Side-chain changes in a nanobody against bacterial nicotinamidase

The starting design is a nanobody modelled with its three binding loops, CDR1, CDR2 and CDR3, against helices and neighbouring loops of a bacterial nicotinamidase. All structures and outcomes here are computed rather than measured, so real binding may differ.

Target sequence: MRNPEEFLQMGDGLLVVDVQRDFCPGGALPIPEGDKVVPVINAWAEAALKKHLPVYYSCDWHPEGHPSFKSHGGDWPKHCVQHTPGADFCADLFLAPASVVVVKGVRFDQDQLSVFDQTGFADKLRRDGVDRLWVAGLALDVCVLETVLDGVRSGFEVAVIVEGCRPVTPAGGQAALAAMKGADIYLLEEVDD

Starting nanobody: QVQLVESGGGLVQAGGSLRLSCAASGRTLNTYWMAWFRRAPGKEREFVAAINGKGDFTYYTDSVKGRFTISRDHAKNTVSLQMNSLRPEDTAVYYCAASRYLYMVGGNPYSWGQGTRVTVSA

Structure prediction before any mutation:
Amino acid sequence: MRNPEEFLQMGDGLLVVDVQRDFCPGGALPIPEGDKVVPVINAWAEAALKKHLPVYYSCDWHPEGHPSFKSHGGDWPKHCVQHTPGADFCADLFLAPASVVVVKGVRFDQDQLSVFDQTGFADKLRRDGVDRLWVAGLALDVCVLETVLDGVRSGFEVAVIVEGCRPVTPAGGQAALAAMKGADIYLLEEVDD
Amino acid sequence: QVQLVESGGGLVQAGGSLRLSCAASGRTLNTYWMAWFRRAPGKEREFVAAINGKGDFTYYTDSVKGRFTISRDHAKNTVSLQMNSLRPEDTAVYYCAASRYLYMVGGNPYSWGQGTRVTVSA
């Protein structure tokens, strides 16, 4: 893994998307190898902290009656339910001091896949002086994808820490990366060898 | 339930063009990724093209890049596939698909249409 300090500069912020127990192995909706994002993210969060850069964490925080659940006409079993262990961040995830938590998926009438979707996050980033957002988390082809597309639409420079993300499927991951390239999102990929 | 109904298939000579259309009913899909898949004779269904809910991002399989264009009309709740420079290898049944998630490109969408046949003669 390349040193995160080589990339982080003034005006940057780090966003960690939905690294929650229900999306990791053993959870209600596990993403393959989802827990392997944690060491990568922790290194980036530590580097951001050393440089006094803001760190943001998002989580799905669903009420019991969330419309994405089968019991309420959706397609999914209950997951990331408010005040349950499944909604907790993964155990080894480093939470930077003074970090900001952005909750989403709290509406009774629709889901929110993007961290920007009706959360006020764009305004928070502007108030914090963030010009470029580094993004990692789960899932590359779901919440990460929708979030980074919204980030670009909101006027931010966006970069993705690819090794700090995992997709629901390999094909979905490849499609998500292609969409991000088409949106002029910088993809930081590890060099093989 | 959501119903997806494809139209616009037919017989066309190589080098020609066709425009497929897919009408959605039963639910508004404005926030959904929409996609086209195809099944050639003797082959499994494969991904062709996808467009996001807002309509500002598209993704194509390599064999159709530059020849096919996916688009959508939110007011009509439709998605279209403009197919130009058609080749005999494009002969297939074309299916419209919908999903909240781009990972449907691996063949697991929320909903499928019944398909429309495209035949490209040499």
């Amino acid at each position: 893994m390349r040193n995160p300090e080589e990339f982080l500069q003034m005006g940057d912020g780090l966003l960690v998307v939905d690294v929650q127990r229900d999306f990791c192995p053993g959870g209600a909706l596990p993403i393959p190898e989802g827990d392997k994002v944690v060491p990568v993210i922790n290194a980036w969060a530590e580097a951001a902290l050393k440089k006094h850069l803001p760190v943001y964490y998002s989580c799905d925080w669903h009420p019991e009656g969330h419309p994405s659940f089968k019991s309420h006409g959706g397609d999914w079993p209950k997951h990331c339910v408010q005040h349950t262990p499944g909604a907790d961040f993964c155990a080894d995830l480093f939470l930077a001091p003074a970090s900001v938590v952005v909750v989403k998926g709290v509406r009774f009438d629709q889901d929110q896949l993007s961290v920007f979707d009706q959360t006020g996050f764009a305004d928070k980033l502007r108030r914090d002086g963030v010009d470029r957002l580094w993004v990692a988390g789960l899932a590359l082809d779901v919440c990460v994808l929708e979030t980074v597309l919204d980030g670009v639409r909101s006027g931010f420079e966006v970069a993705v820490i690819v090794e700090g993300c995992r997709p629901v499927t390999p094909a979905g991951g490849q499609a998500a990366l292609a969409a991000m390239k088409g949106a002029d999102i910088y993809l930081l990929e590890e060099v093989d060898d | 339930q959501v119903q997806l109904v494809e139209s616009g298939g037919g017989l066309v000579q190589a080098g020609g063009s066709l425009r497929l259309s897919c009408a959605a009913s039963g639910r508004t899909l404005n926030t959904y990724w929409m996609a086209w898949f195809r099944r050639a004779p003797g082959k499994e269904r494969e991904f062709v093209a996808a467009i996001n809910g807002k309509g500002d991002f598209t993704y194509y399989t390599d064999s159709v890049k530059g020849r096919f264009t996916i688009s959508r009309d939110h007011a009509k709740n439709t998605v279209s596939l403009q197919m130009n420079s058609l080749r005999p290898e494009d002969t297939a049944v074309y299916y419209c698909a919908a999903s909240r998630y781009l990972y449907m490109v691996g063949g697991n969408p929320y909903s499928w249409g019944q398909g429309t046949r495209v035949t490209v003669s040499a």

Residues are numbered sequentially along each chain, not by an antibody scheme. In CDR1, W33 hydrogen-bonds to target E146. In CDR2, K54 and D56 meet target R153, F57 lies against target L149 and A183, and Y59 covers target A175 and A178. In CDR3, Y101, L102 and Y103 spread over a largely nonpolar surface that includes target W76, V142, L145 and V168. Each variant is made from, and compared with, the best design so far, called the template.

Problem: What does R100E, a charge reversal in CDR3, do?

Solution: It brings a large predicted loss. Binder R100 only grazes target L113, yet with glutamate the nanobody cannot be placed reliably. Repulsion from the nearby target acids D75 and D111 is a plausible cause.

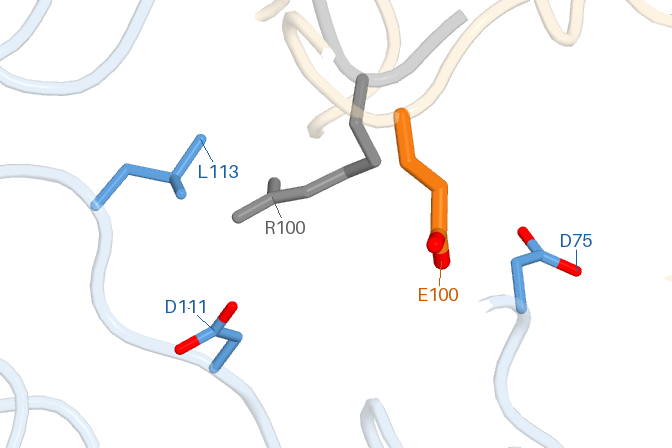
R100E overlaid on the template's pose near target D75, D111 and L113, with the old side chain gray, the new one orange and target residues blue. These views use one predicted model apiece and draw its polar contacts as dashes; the text goes by what most predictions agree on, which may be fewer bonds.

Problem: How does adding a side chain to CDR3 with G106L fare?

Solution: The variant is predicted to bind much more tightly and becomes the template. Glycine brushes target A171, while leucine also reaches G172 and A175, though lightly. Nearby, the hydrogen bond to target W76 passes from binder Y101 to Y103, and binder M104 settles against target D75. The benefit may come partly from reseating the loop.

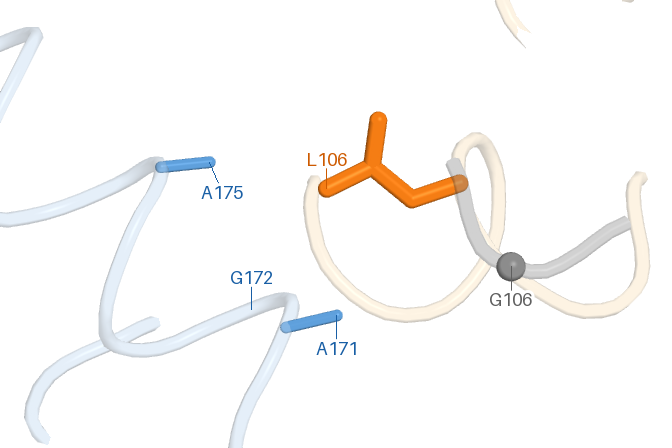
G106L near target A171, G172 and A175, with the old binder overlaid on the new pose.

Problem: What follows when L102D puts an acid in CDR3?

Solution: The change is predicted to be severely damaging. Leucine nestles against target L145, A175 and A176, whereas aspartate leaves the binding position uncertain. Burying a charge among these nonpolar residues probably costs too much.

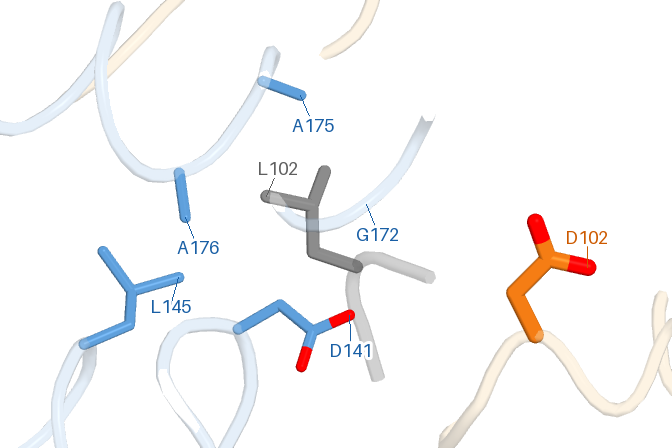
L102D overlaid on the template's pose near target D141, L145, A175 and A176.

Problem: And if CDR3 takes a positive charge through M104K?

Solution: This is computed to be unfavorable. Methionine rests against target D75, but lysine only skims D75 and W76, and binder R100 loses its salt bridge to D75. An opposite charge nearby does not guarantee a useful pair.

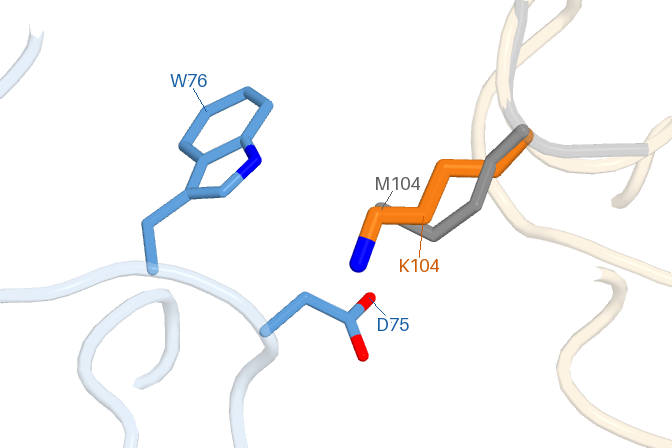
M104K beside target D75 and W76.

Problem: What do W33H, Y59K and L106D, one in each loop, do together?

Solution: They make a far poorer predicted binder, with no dependable placement. In the template, W33 meets target L145 and E146, Y59 covers target A175 and A178, and L106 lies near target A171. More polar replacements probably suit these mostly nonpolar spots badly, but the blame cannot be divided.

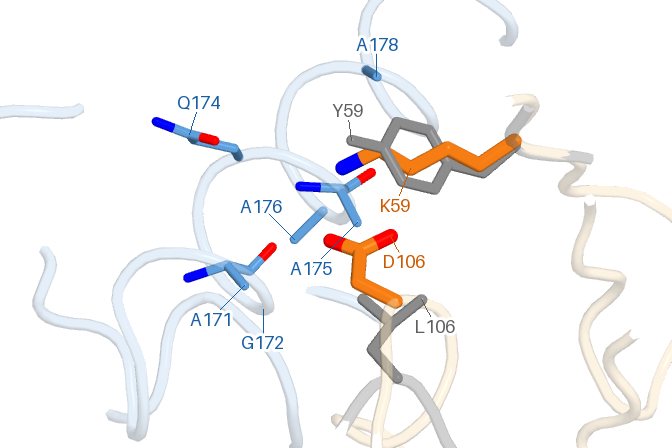
Y59K and L106D overlaid on the template's pose near target A171, G172, A175 and A178.

Problem: Does lengthening a CDR2 acid with D56E matter?

Solution: Yes, it gives a predicted loss. Glutamate keeps the salt bridge to target R153 and adds packing there, but binder W33 loses contact with target L145. The extra carbon may shift the neighbouring fit.

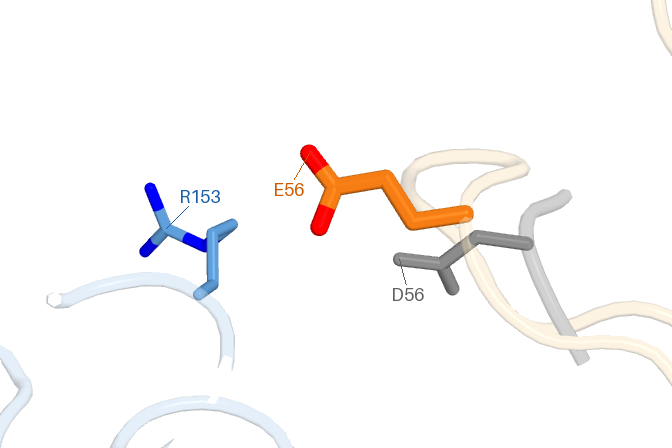
D56E beside target R153.

Problem: How does K54R in CDR2 fare alongside Y101H and Y103H in CDR3?

Solution: The variant is predicted to bind much more weakly. Binder R54 stays near the like-charged target R153 but lacks lysine's salt bridge to target D150. Binder H101 keeps its packing and hydrogen-bonds to target W76, while binder H103 gives up that bond and its contact with target V142. The lost charge pair and the smaller rings could each contribute.

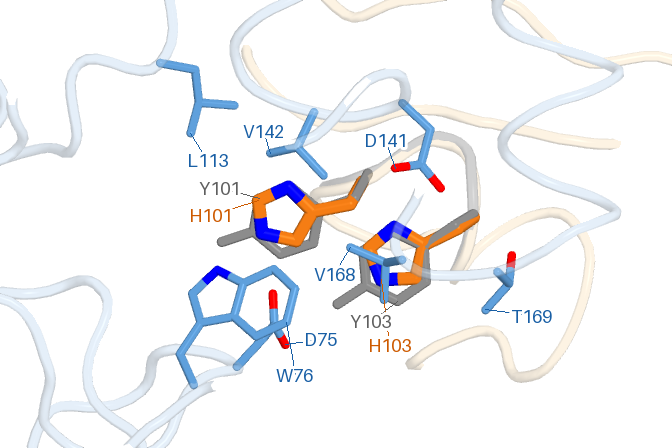
Y101H and Y103H among target D75, W76, L113, V142 and V168.

Problem: What comes of N52D and F57A in CDR2 with Y103F in CDR3?

Solution: The result is a large predicted gain, and all three enter the template. Where asparagine made glancing contact, binder D52 forms a salt bridge to target R153, despite lying near target E146. Binder A57 retains only target L149, letting go of R153 and A183. Binder F103 sits against target W76, V142 and V168, and the hydrogen bond to W76 returns to binder Y101. No single change can claim the credit.

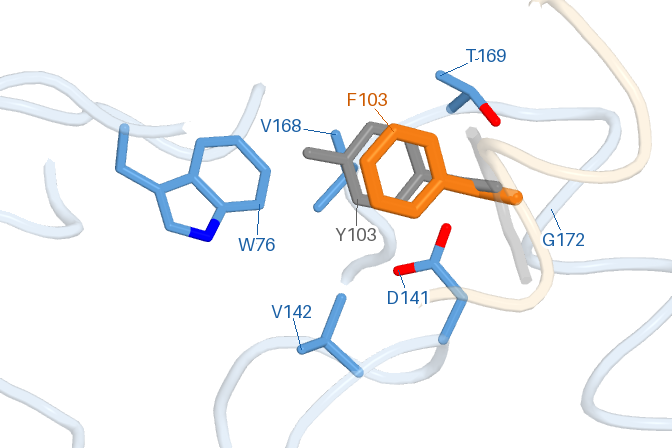
Y103F among target W76, D141, V142 and V168.

Problem: What about T58M in CDR2 combined with L102F and F103Y in CDR3?

Solution: The set is computed to be strongly unfavorable. Binder position 58 still hardly reaches target A179, F102 keeps leucine's partners, and Y103 adds contact with target D141. These contacts do not explain the loss, though crowding is possible.

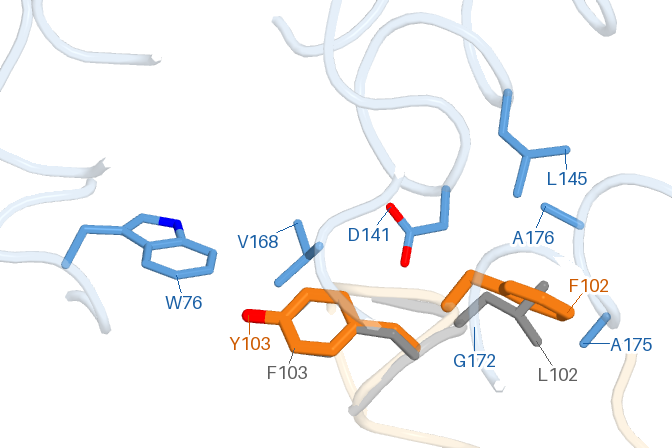
L102F and F103Y near target W76, D141, L145 and A175.

Problem: What happens when D52L makes a CDR2 position nonpolar?

Solution: The variant is a poorer predicted binder. Leucine removes the like-charge pairing with target E146, but the salt bridges to target R153 from binder positions 52 and 56 both disappear. That attraction seems to outweigh the repulsion.

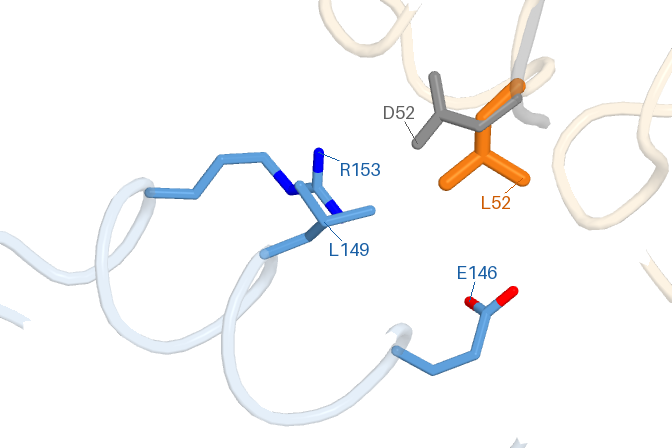
D52L near target E146, L149 and R153.

Problem: How do D52Q in CDR2 and F103S and M104Y in CDR3 combine?

Solution: They produce a large predicted loss. Glutamine hydrogen-bonds to target E146 and R153, but both salt bridges to R153 go again. Serine abandons the ring's packing against target W76, V142 and V168. Binder Y104 adds contact with W76, apparently too little to compensate.

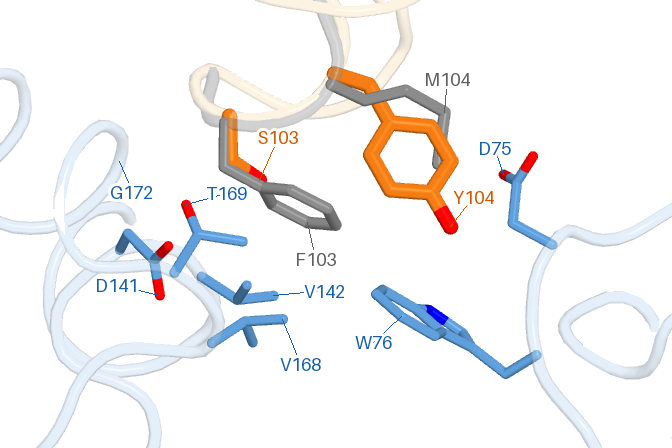
F103S and M104Y near target D75, W76, V142 and V168.

Problem: What is the effect of Y101M, trading a CDR3 ring for a flexible chain?

Solution: It is predicted to be damaging. Methionine still touches target D75, W76 and V142, but loses L113 and the hydrogen bond to W76. Tyrosine's shape and polar group may both count.

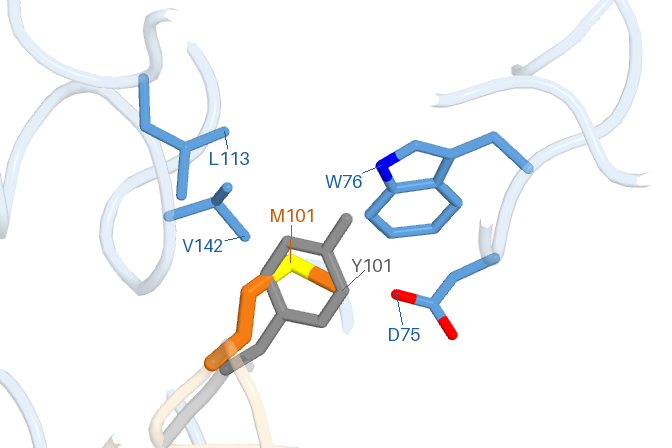
Y101M among target D75, W76, L113 and V142.

Problem: How does a larger ring in CDR2, Y59W, compare?

Solution: The variant is predicted to bind more weakly. Either ring lies over target A175 and A178, so the added bulk finds no new partner. The contacts give no clear reason for the decline.

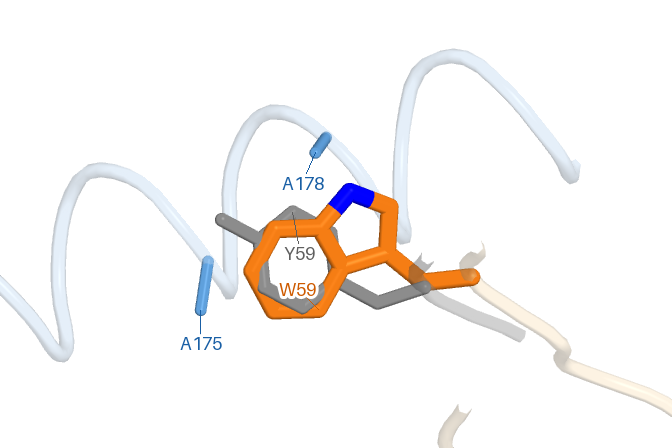
Y59W beside target A175 and A178.

Problem: What does a positive charge in CDR1, W33R, bring?

Solution: It is computed to be highly unfavorable. Tryptophan both leans on target L145 and hydrogen-bonds to target E146. Arginine could in principle pair with that acid, but no trustworthy arrangement emerges, suggesting that charge cannot replace the broad ring.

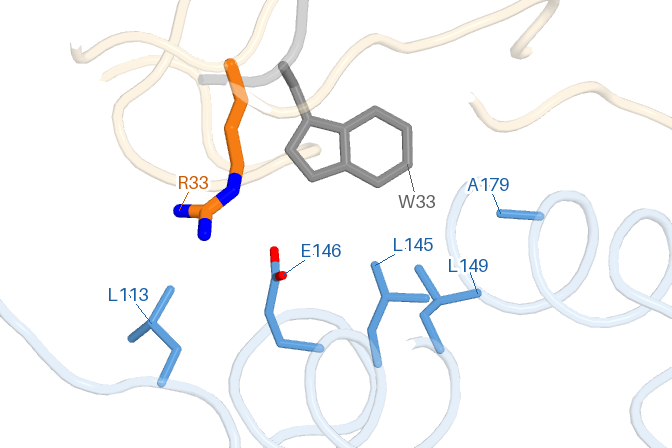
W33R near target L145, E146 and L149.

Problem: What if R100K exchanges one basic residue for another in CDR3?

Solution: The change is predicted to be tolerated, with about the same outcome, and the template keeps arginine. Light contact with target D111 persists while that with L113 goes. Set beside R100E, this suggests that charge matters more here than exact shape.

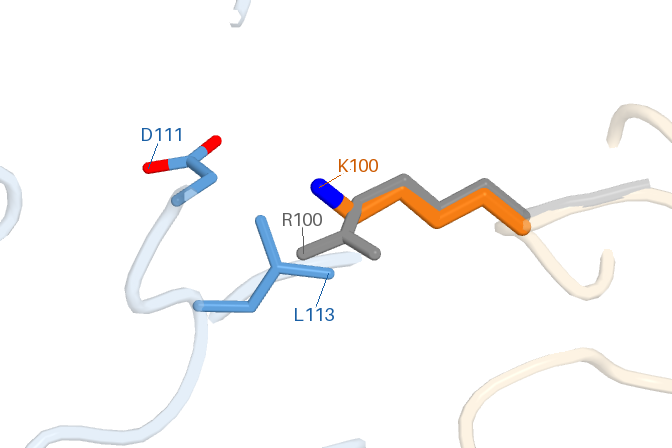
R100K near target D111 and L113.

Problem: How does a different aromatic residue in CDR1, W33Y, fare?

Solution: It makes a much poorer predicted binder. Tyrosine keeps a hydrogen bond to target E146 and lies against it, but loses target L145. A regained salt bridge between binder R100 and target D75 does not make up the difference, so tryptophan's nonpolar reach appears important.

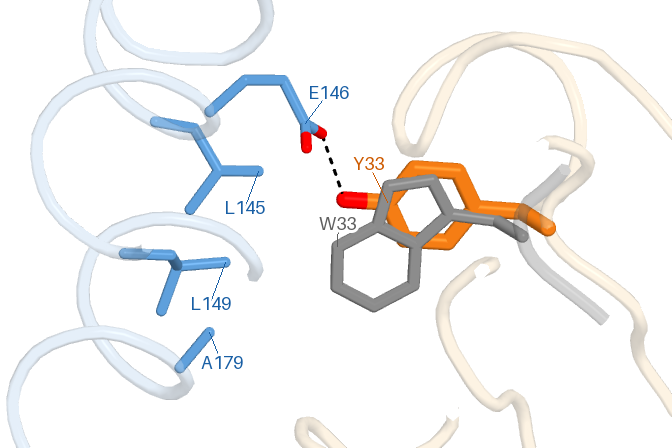
W33Y near target L145, E146 and L149.

Problem: And the opposite exchange in CDR3, Y101W?

Solution: The predicted loss is large. Tryptophan retains packing with target W76, L113 and V142, but hydrogen-bonds to D75 instead of W76. As with methionine, the missing bond to W76 may matter, and the larger ring may fit less well.

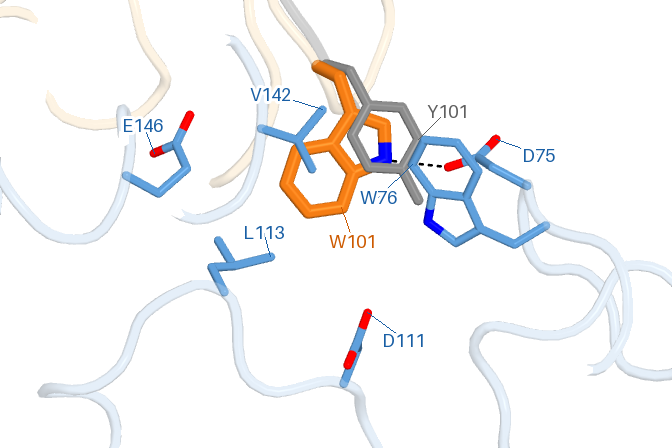
Y101W among target D75, W76, L113 and V142.

Problem: What does L102M, one nonpolar CDR3 side chain for another, do?

Solution: It is computed to be unfavorable. Methionine meets the same target L145, A175 and A176, so the contacts leave the result unexplained. Branched leucine may simply fill the space with less loss of freedom.

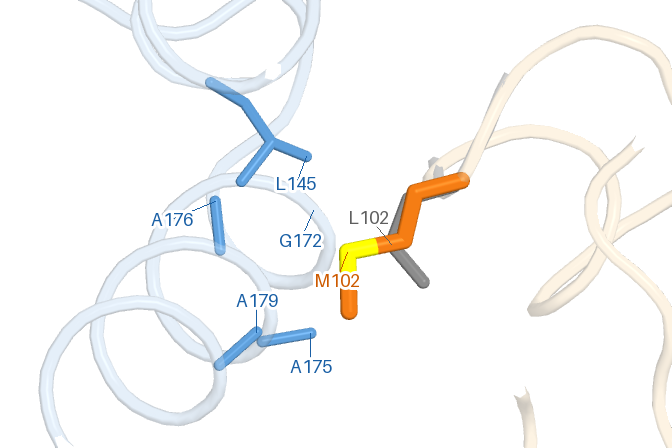
L102M near target L145, A175 and A176.

The best design overall carries G106L, N52D, F57A and Y103F. It is a far better predicted binder than the start, and its interface is modelled with confidence.

Final nanobody: QVQLVESGGGLVQAGGSLRLSCAASGRTLNTYWMAWFRRAPGKEREFVAAIDGKGDATYYTDSVKGRFTISRDHAKNTVSLQMNSLRPEDTAVYYCAASRYLFMVLGNPYSWGQGTRVTVSA

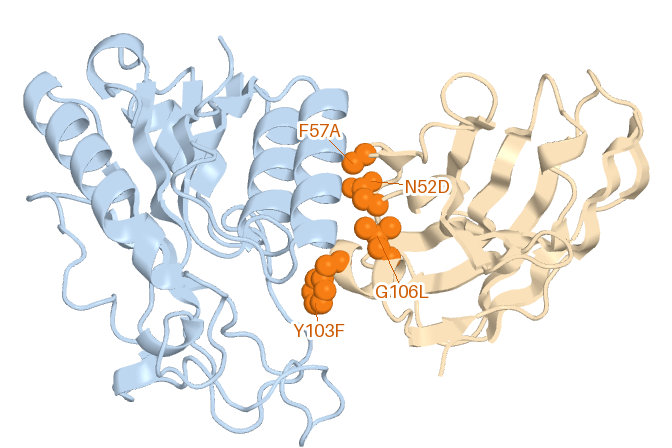
The whole final complex, with the target pale blue, the binder pale orange and side chains that differ from the start as orange spheres.

Against this target, the predictions favor closely fitted nonpolar side chains with well-placed hydrogen bonds. On the binder, that means tryptophan at 33 for target L145 and E146, tyrosine at 101 for target W76 and its surroundings, leucine at 102 for target L145, A175 and A176, and tyrosine at 59 for target A175 and A178. Methionine is preferred to lysine at 104, and leucine to glycine at 106. Phenylalanine at 103 and alanine at 57 are supported only as part of a combined change.

Among the binder's charges, the predictions favor aspartates at 52 and 56 facing target R153 and either arginine or lysine at 100, and the best design keeps K54 paired with target D150. They argue against acids at 100 or 102, giving up the salt bridges to R153, and resizing the rings at 33, 59 or 101, even when the replacement looks chemically similar.